The target is the CinA C-terminal domain-containing protein from Aliivibrio fischeri.

Target sequence: MLGVPEELIEAFGAVSEPVVCAMVEGALKLSRADIVVAVSGVAGPGGGTAHKPVGTVCLAWGERQGGIRTDTFWFPGDRHAIRTAAITQGLLGVWEWVCKPALA

Starting antibody Fv, numbered sequentially along each chain: VH: QVQLVESGPGRVKPSQTLSLTCTVSGDPNKYKIYYYNWIRQPAGKELEWIGRILDFGIPDYNPSLKSRVTISVDRSKNEFSLTLNSVTAADTAVYFCGRNGYFVSIAYWGQGTLVTVSS VL: AIQMTQSPSTLSASVGDRVTITCRASQDISFNLAWYQQKPGKAPKLLIYDADTLQSGVPTRFSGSGSGTEFTLTISSLQPDDFASYYCQQAFLGFTFGRGTKVEIK

Modelled complex:
Amino acid sequence: MLGVPEELIEAFGAVSEPVVCAMVEGALKLSRADIVVAVSGVAGPGGGTAHKPVGTVCLAWGERQGGIRTDTFWFPGDRHAIRTAAITQGLLGVWEWVCKPALA
Amino acid sequence: QVQLVESGPGRVKPSQTLSLTCTVSGDPNKYKIYYYNWIRQPAGKELEWIGRILDFGIPDYNPSLKSRVTISVDRSKNEFSLTLNSVTAADTAVYFCGRNGYFVSIAYWGQGTLVTVSS
Amino acid sequence: AIQMTQSPSTLSASVGDRVTITCRASQDISFNLAWYQQKPGKAPKLLIYDADTLQSGVPTRFSGSGSGTEFTLTISSLQPDDFASYYCQQAFLGFTFGRGTKVEIK
Repeated sequence: MLGVPEELIEAFGAVSEPVVCAMVEGALKLSRADIVVAVSGVAGPGGGTAHKPVGTVCLAWGERQGGIRTDTFWFPGDRHAIRTAAITQGLLGVWEWVCKPALA
Repeated sequence: QVQLVESGPGRVKPSQTLSLTCTVSGDPNKYKIYYYNWIRQPAGKELEWIGRILDFGIPDYNPSLKSRVTISVDRSKNEFSLTLNSVTAADTAVYFCGRNGYFVSIAYWGQGTLVTVSS
Repeated sequence: AIQMTQSPSTLSASVGDRVTITCRASQDISFNLAWYQQKPGKAPKLLIYDADTLQSGVPTRFSGSGSGTEFTLTISSLQPDDFASYYCQQAFLGFTFGRGTKVEIK
């Protein structure tokens, strides 16, 4: 759908910065959106590993007029708490990326 | 502002490997991730996209060249490189490096370097 | 691979003329198209991206239109600096350039 290369998923896993970066590119190609946020994470209760435990969330923010920023977070709590934290962090990143530079 | 400069040998013998480096300077947004491209143009012919690489070192190649091409990036040196194996006279072209200013376009281009494949 | 068919291949025009160049994609690429100007011995210069968005610093006499498979670059009143070659480029699946249109003095 977003055109994420299978090679990226095989090399880095679905929860990874390269994959969320590719998701941003796909979303920008399919829309006129000026800003895109992509998220992939392990919300639980299962699916975690030692390397990517439950609570691991990768985020990417992209601008139509610019590049991409990525970050990886670990959020505590249950599935609901992890998903809520990921959404909140995504929205805060949009504010920092878009609104904060414009106010300066 | 952002400047790209190609470097490498101007002549390569048939069947050997062509290697080029693009040095990137003047980038004000070091925290952002960009695509870096290699493009070539034979004399009097159309532009051909060779491939690109994301700052993470993830390449995407033109299928017609994929078997012979390697693109890599060294962020510590602000460089990215092209390796094209088993060259023939058909690989004689001006080679450009370029950075996307936006995902669908190449806003920053190097000046180009001519590479001649001959005995 | 997505093929880009650009027409005409050569165009003769006078200063002040309205010039139109077209590009057709072999499949739907939405708005993922760019236009470049290239003069002999120089690197291409980005004019338009996203089919219709003018790059910063490009004169307003240049405009782009289209979506899907049919795209047009228009120069509203040709100037001496505009005699050059023009290329379209799709960015939907990899990059593919059109074969170019050379705009020459009539």

Every structure here is predicted, and every binding outcome is computed from those structures rather than measured.

In round 1, our calculations indicate that heavy Y102T favors complex formation. The tyrosine in CDR-H3 only grazes target E63 and R64, whereas threonine sits against target R64 and Q65. Neighboring heavy G101 gains a backbone hydrogen bond with target G66, while heavy K32 loses contact with target G67. The smaller side chain probably lets the loop settle closer. The swap enters the baseline, the best design so far, on which the next round builds.

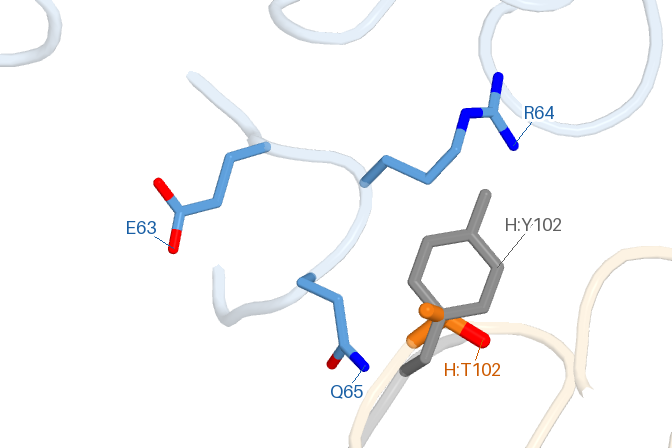
Heavy Y102T, with the old side chain in gray, the new one in orange, and target E63, R64 and Q65 in blue. The close-ups each come from a single predicted structure, whose polar contacts are dashed; some don't hold up in repeat predictions, and the text doesn't count them.

Taken on its own, heavy Y34H in round 2 appears to disfavor predicted binding. This CDR-H1 tyrosine lies against target G66 and G67, which histidine hardly reaches. Glycines leave their backbone exposed to a flat ring, and the smaller, more polar imidazole may cover it less well. The baseline keeps tyrosine.

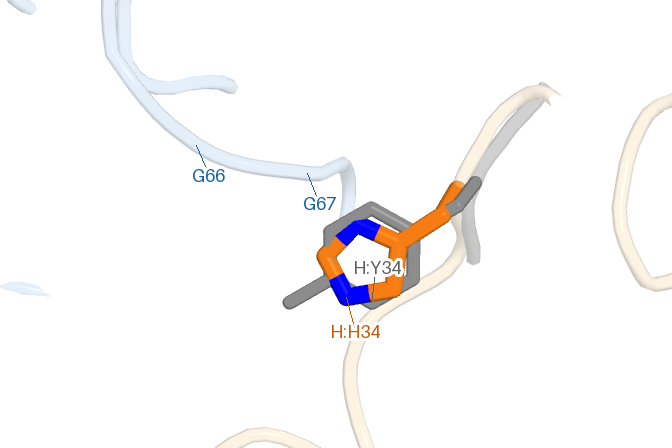
Heavy Y34H beside target G66 and G67.

Round 3 combines heavy Y31W, heavy Y34T and light D50K, and the modelled result is a far poorer binder than the baseline. The variant has no reliable placement on the target. In the baseline, heavy Y31 skims target I68 and R69, heavy Y34 covers the target glycines, and light D50 forms a salt bridge with target R64. Losing the ring at heavy 34 or setting lysine beside arginine could each hurt, but their effects cannot be separated. All three swaps are dropped.

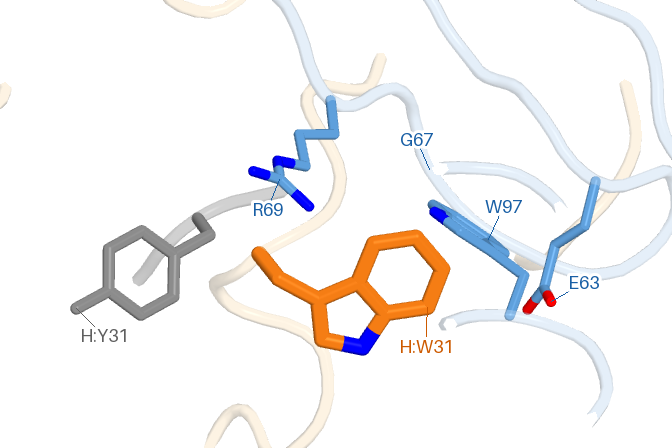
Heavy Y31W, laid onto the earlier design's pose, with target E63, G67, R69 and W97.

In round 4, heavy Y31F, heavy F103N and light N32Q together are predicted to leave a much weaker binder, again without a trustworthy pose. Heavy F103 ordinarily rests on target V24, E25, L28 and I68, a largely hydrophobic patch, and light N32 hydrogen-bonds to the backbone of target K29. Either interaction may be disrupted, though no single swap can be blamed. The baseline stands.

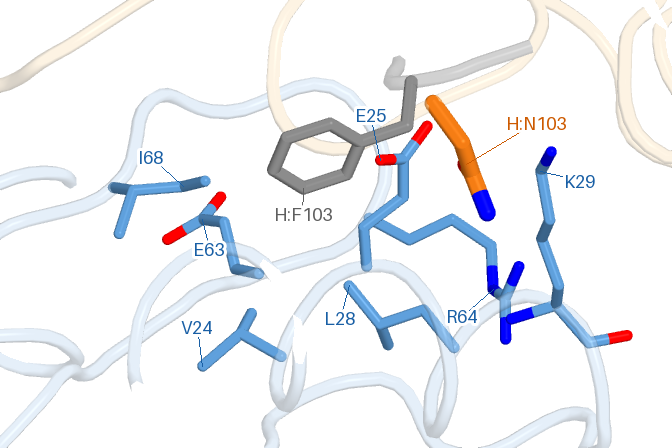
Heavy F103N with target V24, E25, L28, K29, E63, R64 and I68.

Round 5 introduces light N32Y, and predicted affinity falls sharply. The CDR-L1 asparagine lies against target K29 and bonds to its backbone. A bulky tyrosine may not fit where a short amide does, but the complex is too uncertain to show this. Asparagine stays.

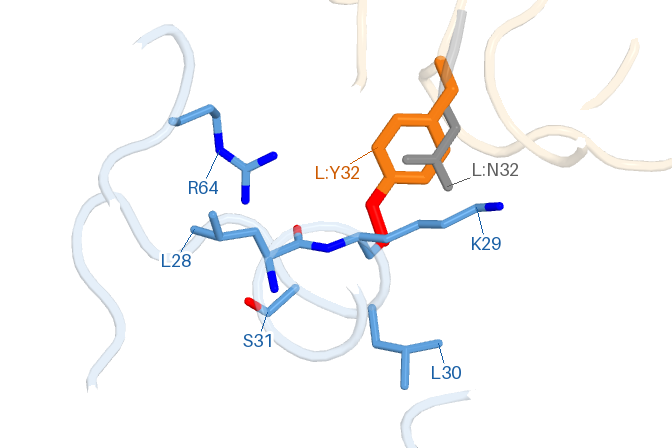
Light N32Y near target L28, K29, L30, S31 and R64.

Round 6 alters the binder by light F31Q, and its modelled grip loosens. The CDR-L1 phenylalanine rests against target S31 and R32. Glutamine hydrogen-bonds to that arginine instead, but the salt bridge from light D52 to target R32 disappears, as do the contacts of heavy Y34 and G101 with target G66. The new bond seems poor compensation, and the swap is set aside.

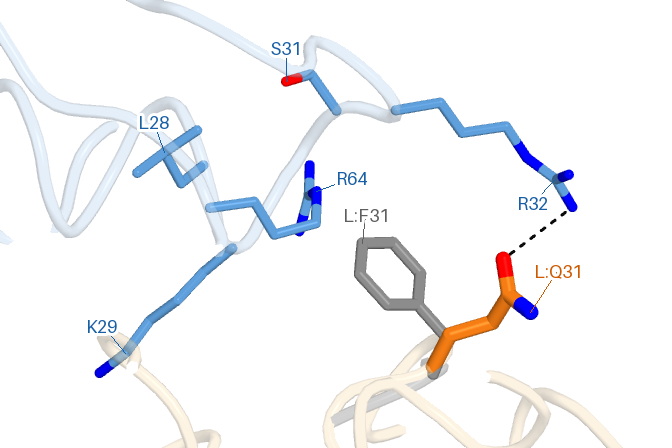
Light F31Q with target L28, K29, S31, R32 and R64.

For round 7, the calculations indicate that heavy Y34F is roughly neutral toward complex formation. Phenylalanine covers target G66 and G67 just as tyrosine does, suggesting that the ring matters and the hydroxyl adds little. The baseline retains tyrosine.

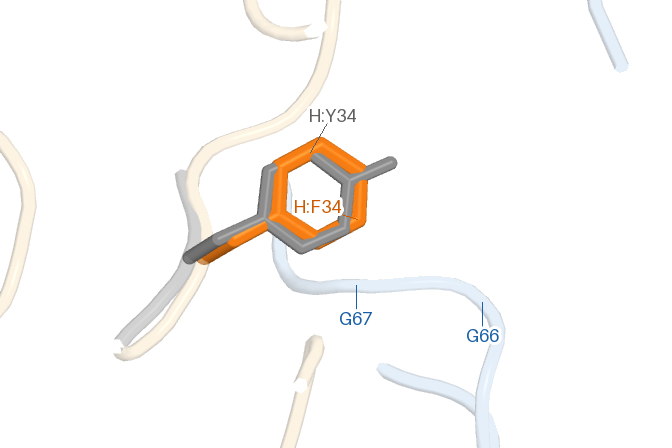
Heavy Y34F beside target G66 and G67.

By itself, light D50T in round 8 appears to weaken computed binding. Threonine at this CDR-L2 position still touches target R64, but it cannot make the aspartate's salt bridge. The negative charge is therefore the likely contribution, and aspartate is kept.

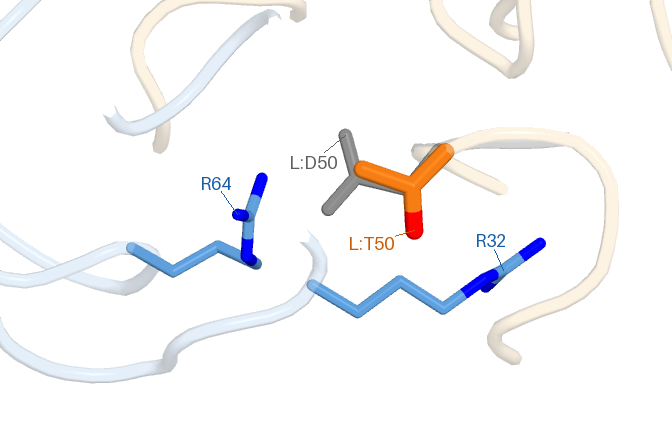
Light D50T with target R32 and R64.

Relative to the baseline, light Y49N in round 9 makes a better predicted binder. The framework tyrosine touches and hydrogen-bonds to target Q65, whereas asparagine has no consistent partner on the target. Elsewhere, heavy L54 gains contact with target C21 and light F31 with target K29. A shift in seating may be responsible, since the local contacts do not explain the gain. The swap joins heavy Y102T in the baseline.

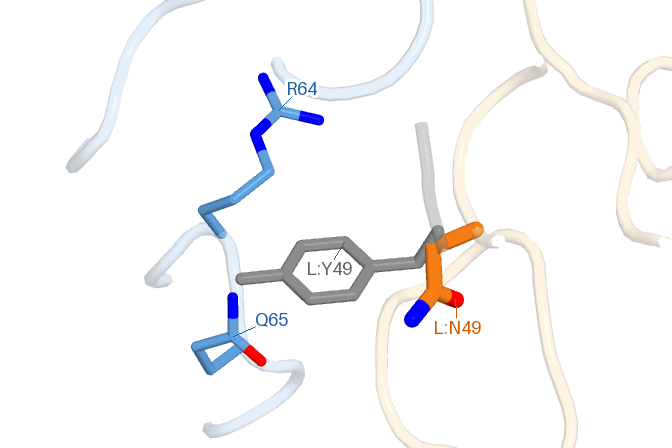
Light Y49N with target R64 and Q65.

In round 10, heavy F56L is predicted to improve on the baseline. Phenylalanine in CDR-H2 meets target C21 and T70, and leucine keeps only the latter contact. An aromatic ring seems unnecessary here, although the contacts leave leucine's advantage unexplained. The swap is carried forward.

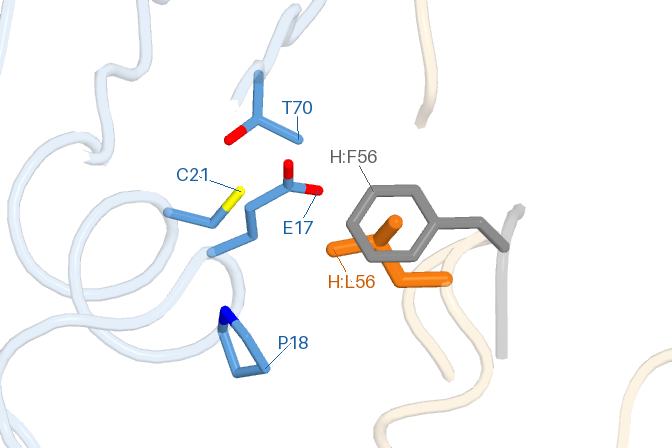
Heavy F56L among target E17, P18, C21 and T70.

Round 11 brings heavy T102F, and computed affinity drops far below the baseline. Threonine touches target R64, while phenylalanine also reaches target V24, L28, G62, E63, G66, G67 and I68. Despite that broader footprint, heavy Y34 and F103 lose target G66, and light F31 loses target K29. The ring may wedge in at its neighbors' expense, consistent with threonine also outperforming tyrosine. Threonine remains.

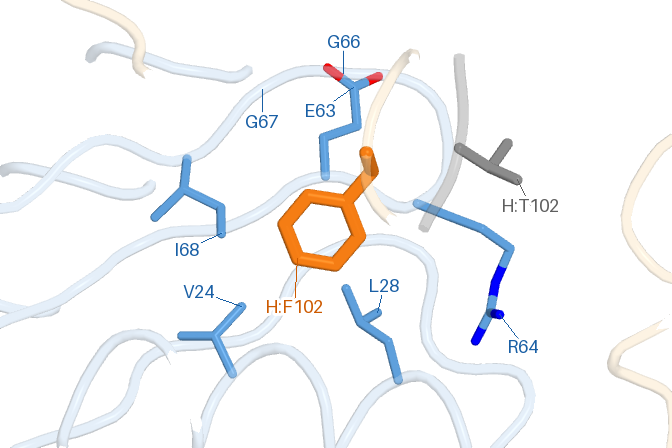
Heavy T102F, with the old binder laid onto the new pose, among target V24, L28, E63, R64, G66, G67 and I68.

Taken alone, heavy Y34I in round 12 appears strongly unfavorable to predicted binding. Isoleucine gives up the tyrosine's hold on target G66 and G67 and finds no stable replacement. The salt bridge from heavy K32 to target E63 and the backbone bond from heavy G101 to target G66 also vanish. A branched side chain seems a poor substitute for a flat ring, and the swap is discarded.

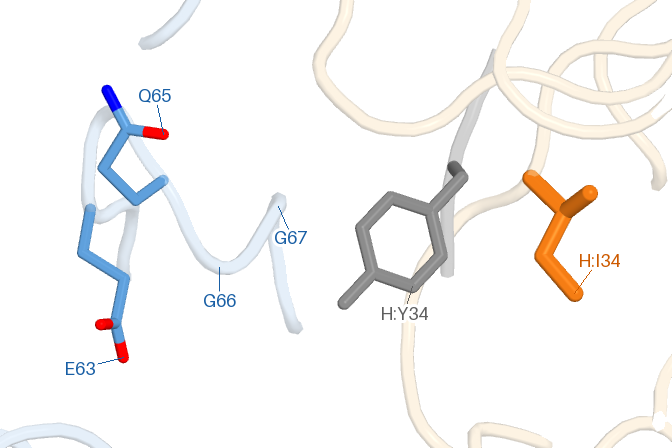
Heavy Y34I with target E63, Q65, G66 and G67.

Compared with the baseline, heavy F103Q in round 13 makes a far poorer modelled binder. Phenylalanine contacts target E25, L28, G66 and I68. Glutamine lies instead against target R64 and Q65, bonding to the arginine's backbone. Heavy T102 picks up target L28, but heavy K32 loses its salt bridge. Removing the ring from the hydrophobic patch apparently rearranges CDR-H3 at a cost. Phenylalanine stays.

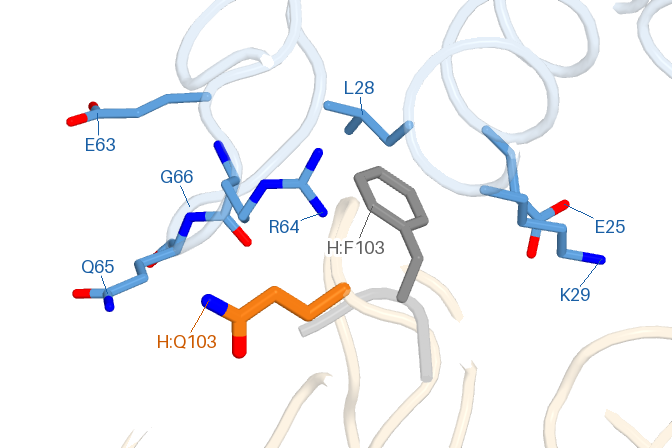
Heavy F103Q with target E25, L28, K29, E63, R64, Q65 and G66.

In round 14, heavy G101R is predicted to leave the binder much worse than the baseline. Glycine's backbone bond with target G66 gives way to one with target G67, and the arginine leans on target Q65. Heavy K32 loses target W97, and heavy Y34 loses target G66. Making room for a long side chain probably shifts the loop's register, so glycine is retained.

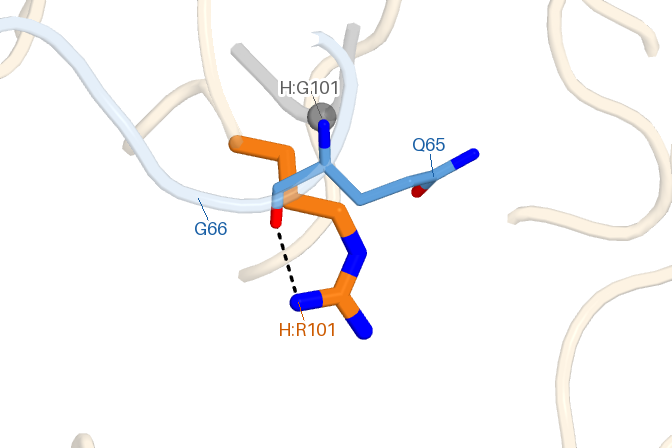
Heavy G101R beside target Q65 and G66.

Round 15 tries heavy Y34L, and expected affinity decreases greatly. Leucine only brushes target G66 and G67, and heavy K32 and F103 lose target W97 and G66, respectively. Together with isoleucine's result, this suggests that hydrophobicity alone cannot replace the flat face of tyrosine or phenylalanine. The baseline is unchanged.

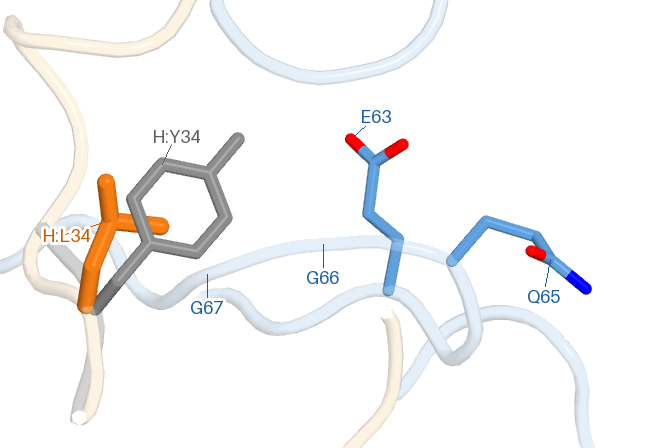
Heavy Y34L with target E63, Q65, G66 and G67.

With heavy F103H in round 16, the binder's predicted grip slackens. Histidine keeps target L28, adds target K29 and makes a backbone bond with target R64, but gives up target E25, G66 and I68. The penalty is smaller than glutamine's, perhaps because a polar ring preserves some of phenylalanine's packing. The swap is not kept.

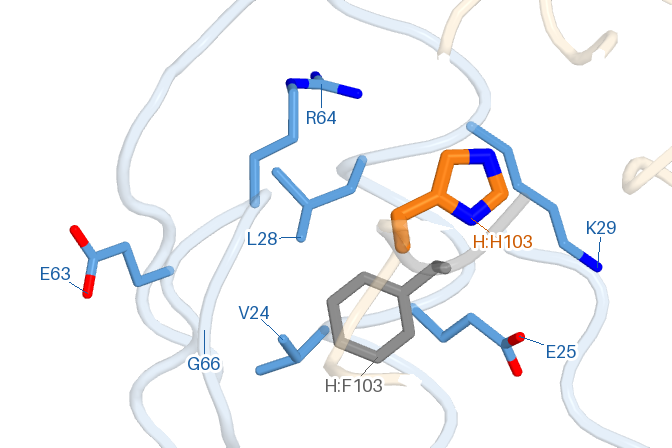
Heavy F103H with target V24, E25, L28, K29, E63, R64 and G66.

In round 17, our calculations find heavy L56M about neutral toward complex formation. Methionine rests on target T70 as leucine does, so either nonaromatic hydrophobic side chain seems to serve. Leucine stays in the baseline.

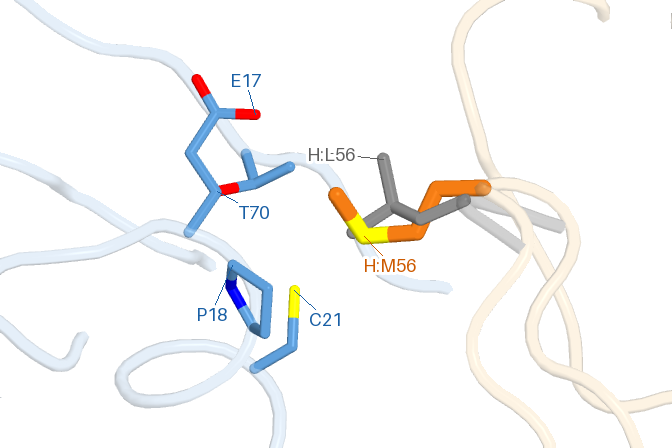
Heavy L56M among target E17, P18, C21 and T70.

Taken together, heavy F103Y, heavy V104P and light N49Y in round 18 appear to favor predicted binding. The ring at heavy 103 keeps target L28 and trades its other contacts for target K29 and R64. Proline at heavy 104 meets target E25 and K29, where valine has no lasting contact, and the restored light Y49 engages target R64 and Q65. Heavy T102 now reaches target V24 and L28.

The backbone bond from heavy G101 to target G66 is lost, but so is a close approach of like charges between heavy R52 and target K29. Proline may stabilize a reshaped loop, though none of these swaps can be credited separately. All three are kept.

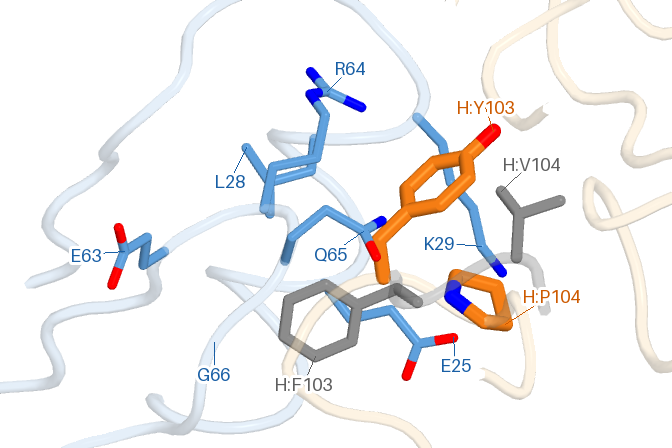
Heavy F103Y and V104P with target E25, L28, K29, E63, R64, Q65 and G66.

This design is the best overall and is predicted to bind far better than the start. It carries heavy F56L, Y102T, F103Y and V104P, with light 49 back at its original tyrosine.

Final sequence: VH: QVQLVESGPGRVKPSQTLSLTCTVSGDPNKYKIYYYNWIRQPAGKELEWIGRILDLGIPDYNPSLKSRVTISVDRSKNEFSLTLNSVTAADTAVYFCGRNGTYPSIAYWGQGTLVTVSS VL: AIQMTQSPSTLSASVGDRVTITCRASQDISFNLAWYQQKPGKAPKLLIYDADTLQSGVPTRFSGSGSGTEFTLTISSLQPDDFASYYCQQAFLGFTFGRGTKVEIK

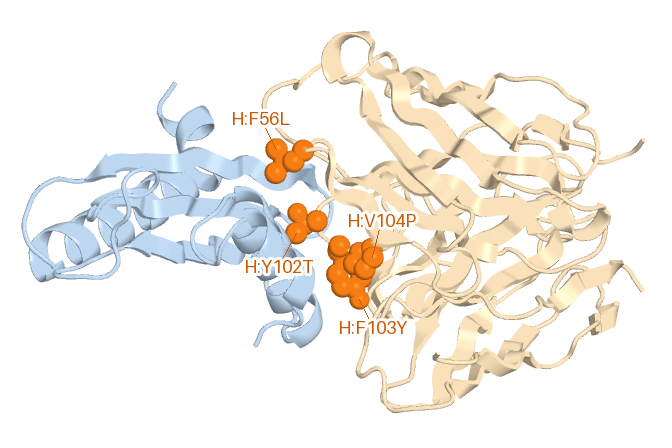
The whole final complex, with the target in pale blue, the binder in pale orange, and side chains that differ from the start as orange spheres.

The predictions favor a CDR-H3 that fits closely between the target's helical V24, E25, L28 and K29 and its stretch from G62 to I68. That means glycine at heavy 101 and a small polar threonine at heavy 102, which in the final model hydrogen-bonds to the backbone of target E63, G66 and G67. Heavy 103 does best with a six-membered aromatic ring, with tyrosine supported only alongside heavy P104 and light Y49. Light 49 may depend on context, since asparagine is favored as a lone swap. Heavy 34 needs tyrosine or phenylalanine over the target glycines, and heavy 56 suits leucine or methionine.

On the light chain, the models favor F31 against target S31 and R32, the short amide of light N32 at the backbone of target K29, and acidic light D50 opposite target R64. The final interface also retains heavy Y35 and R52 at target E25, the backbone pairing of heavy I33 with target I68, and light D52 at target R32, although no swap tests these directly.

The predictions argue against bulk at heavy 101, heavy 102 or light 32, aliphatic side chains or histidine at heavy 34, glutamine or histidine at heavy 103, glutamine at light 31, and losing the charge at light 50. A broader footprint or a new hydrogen bond deserves little trust until the neighboring loops are checked for what they give up.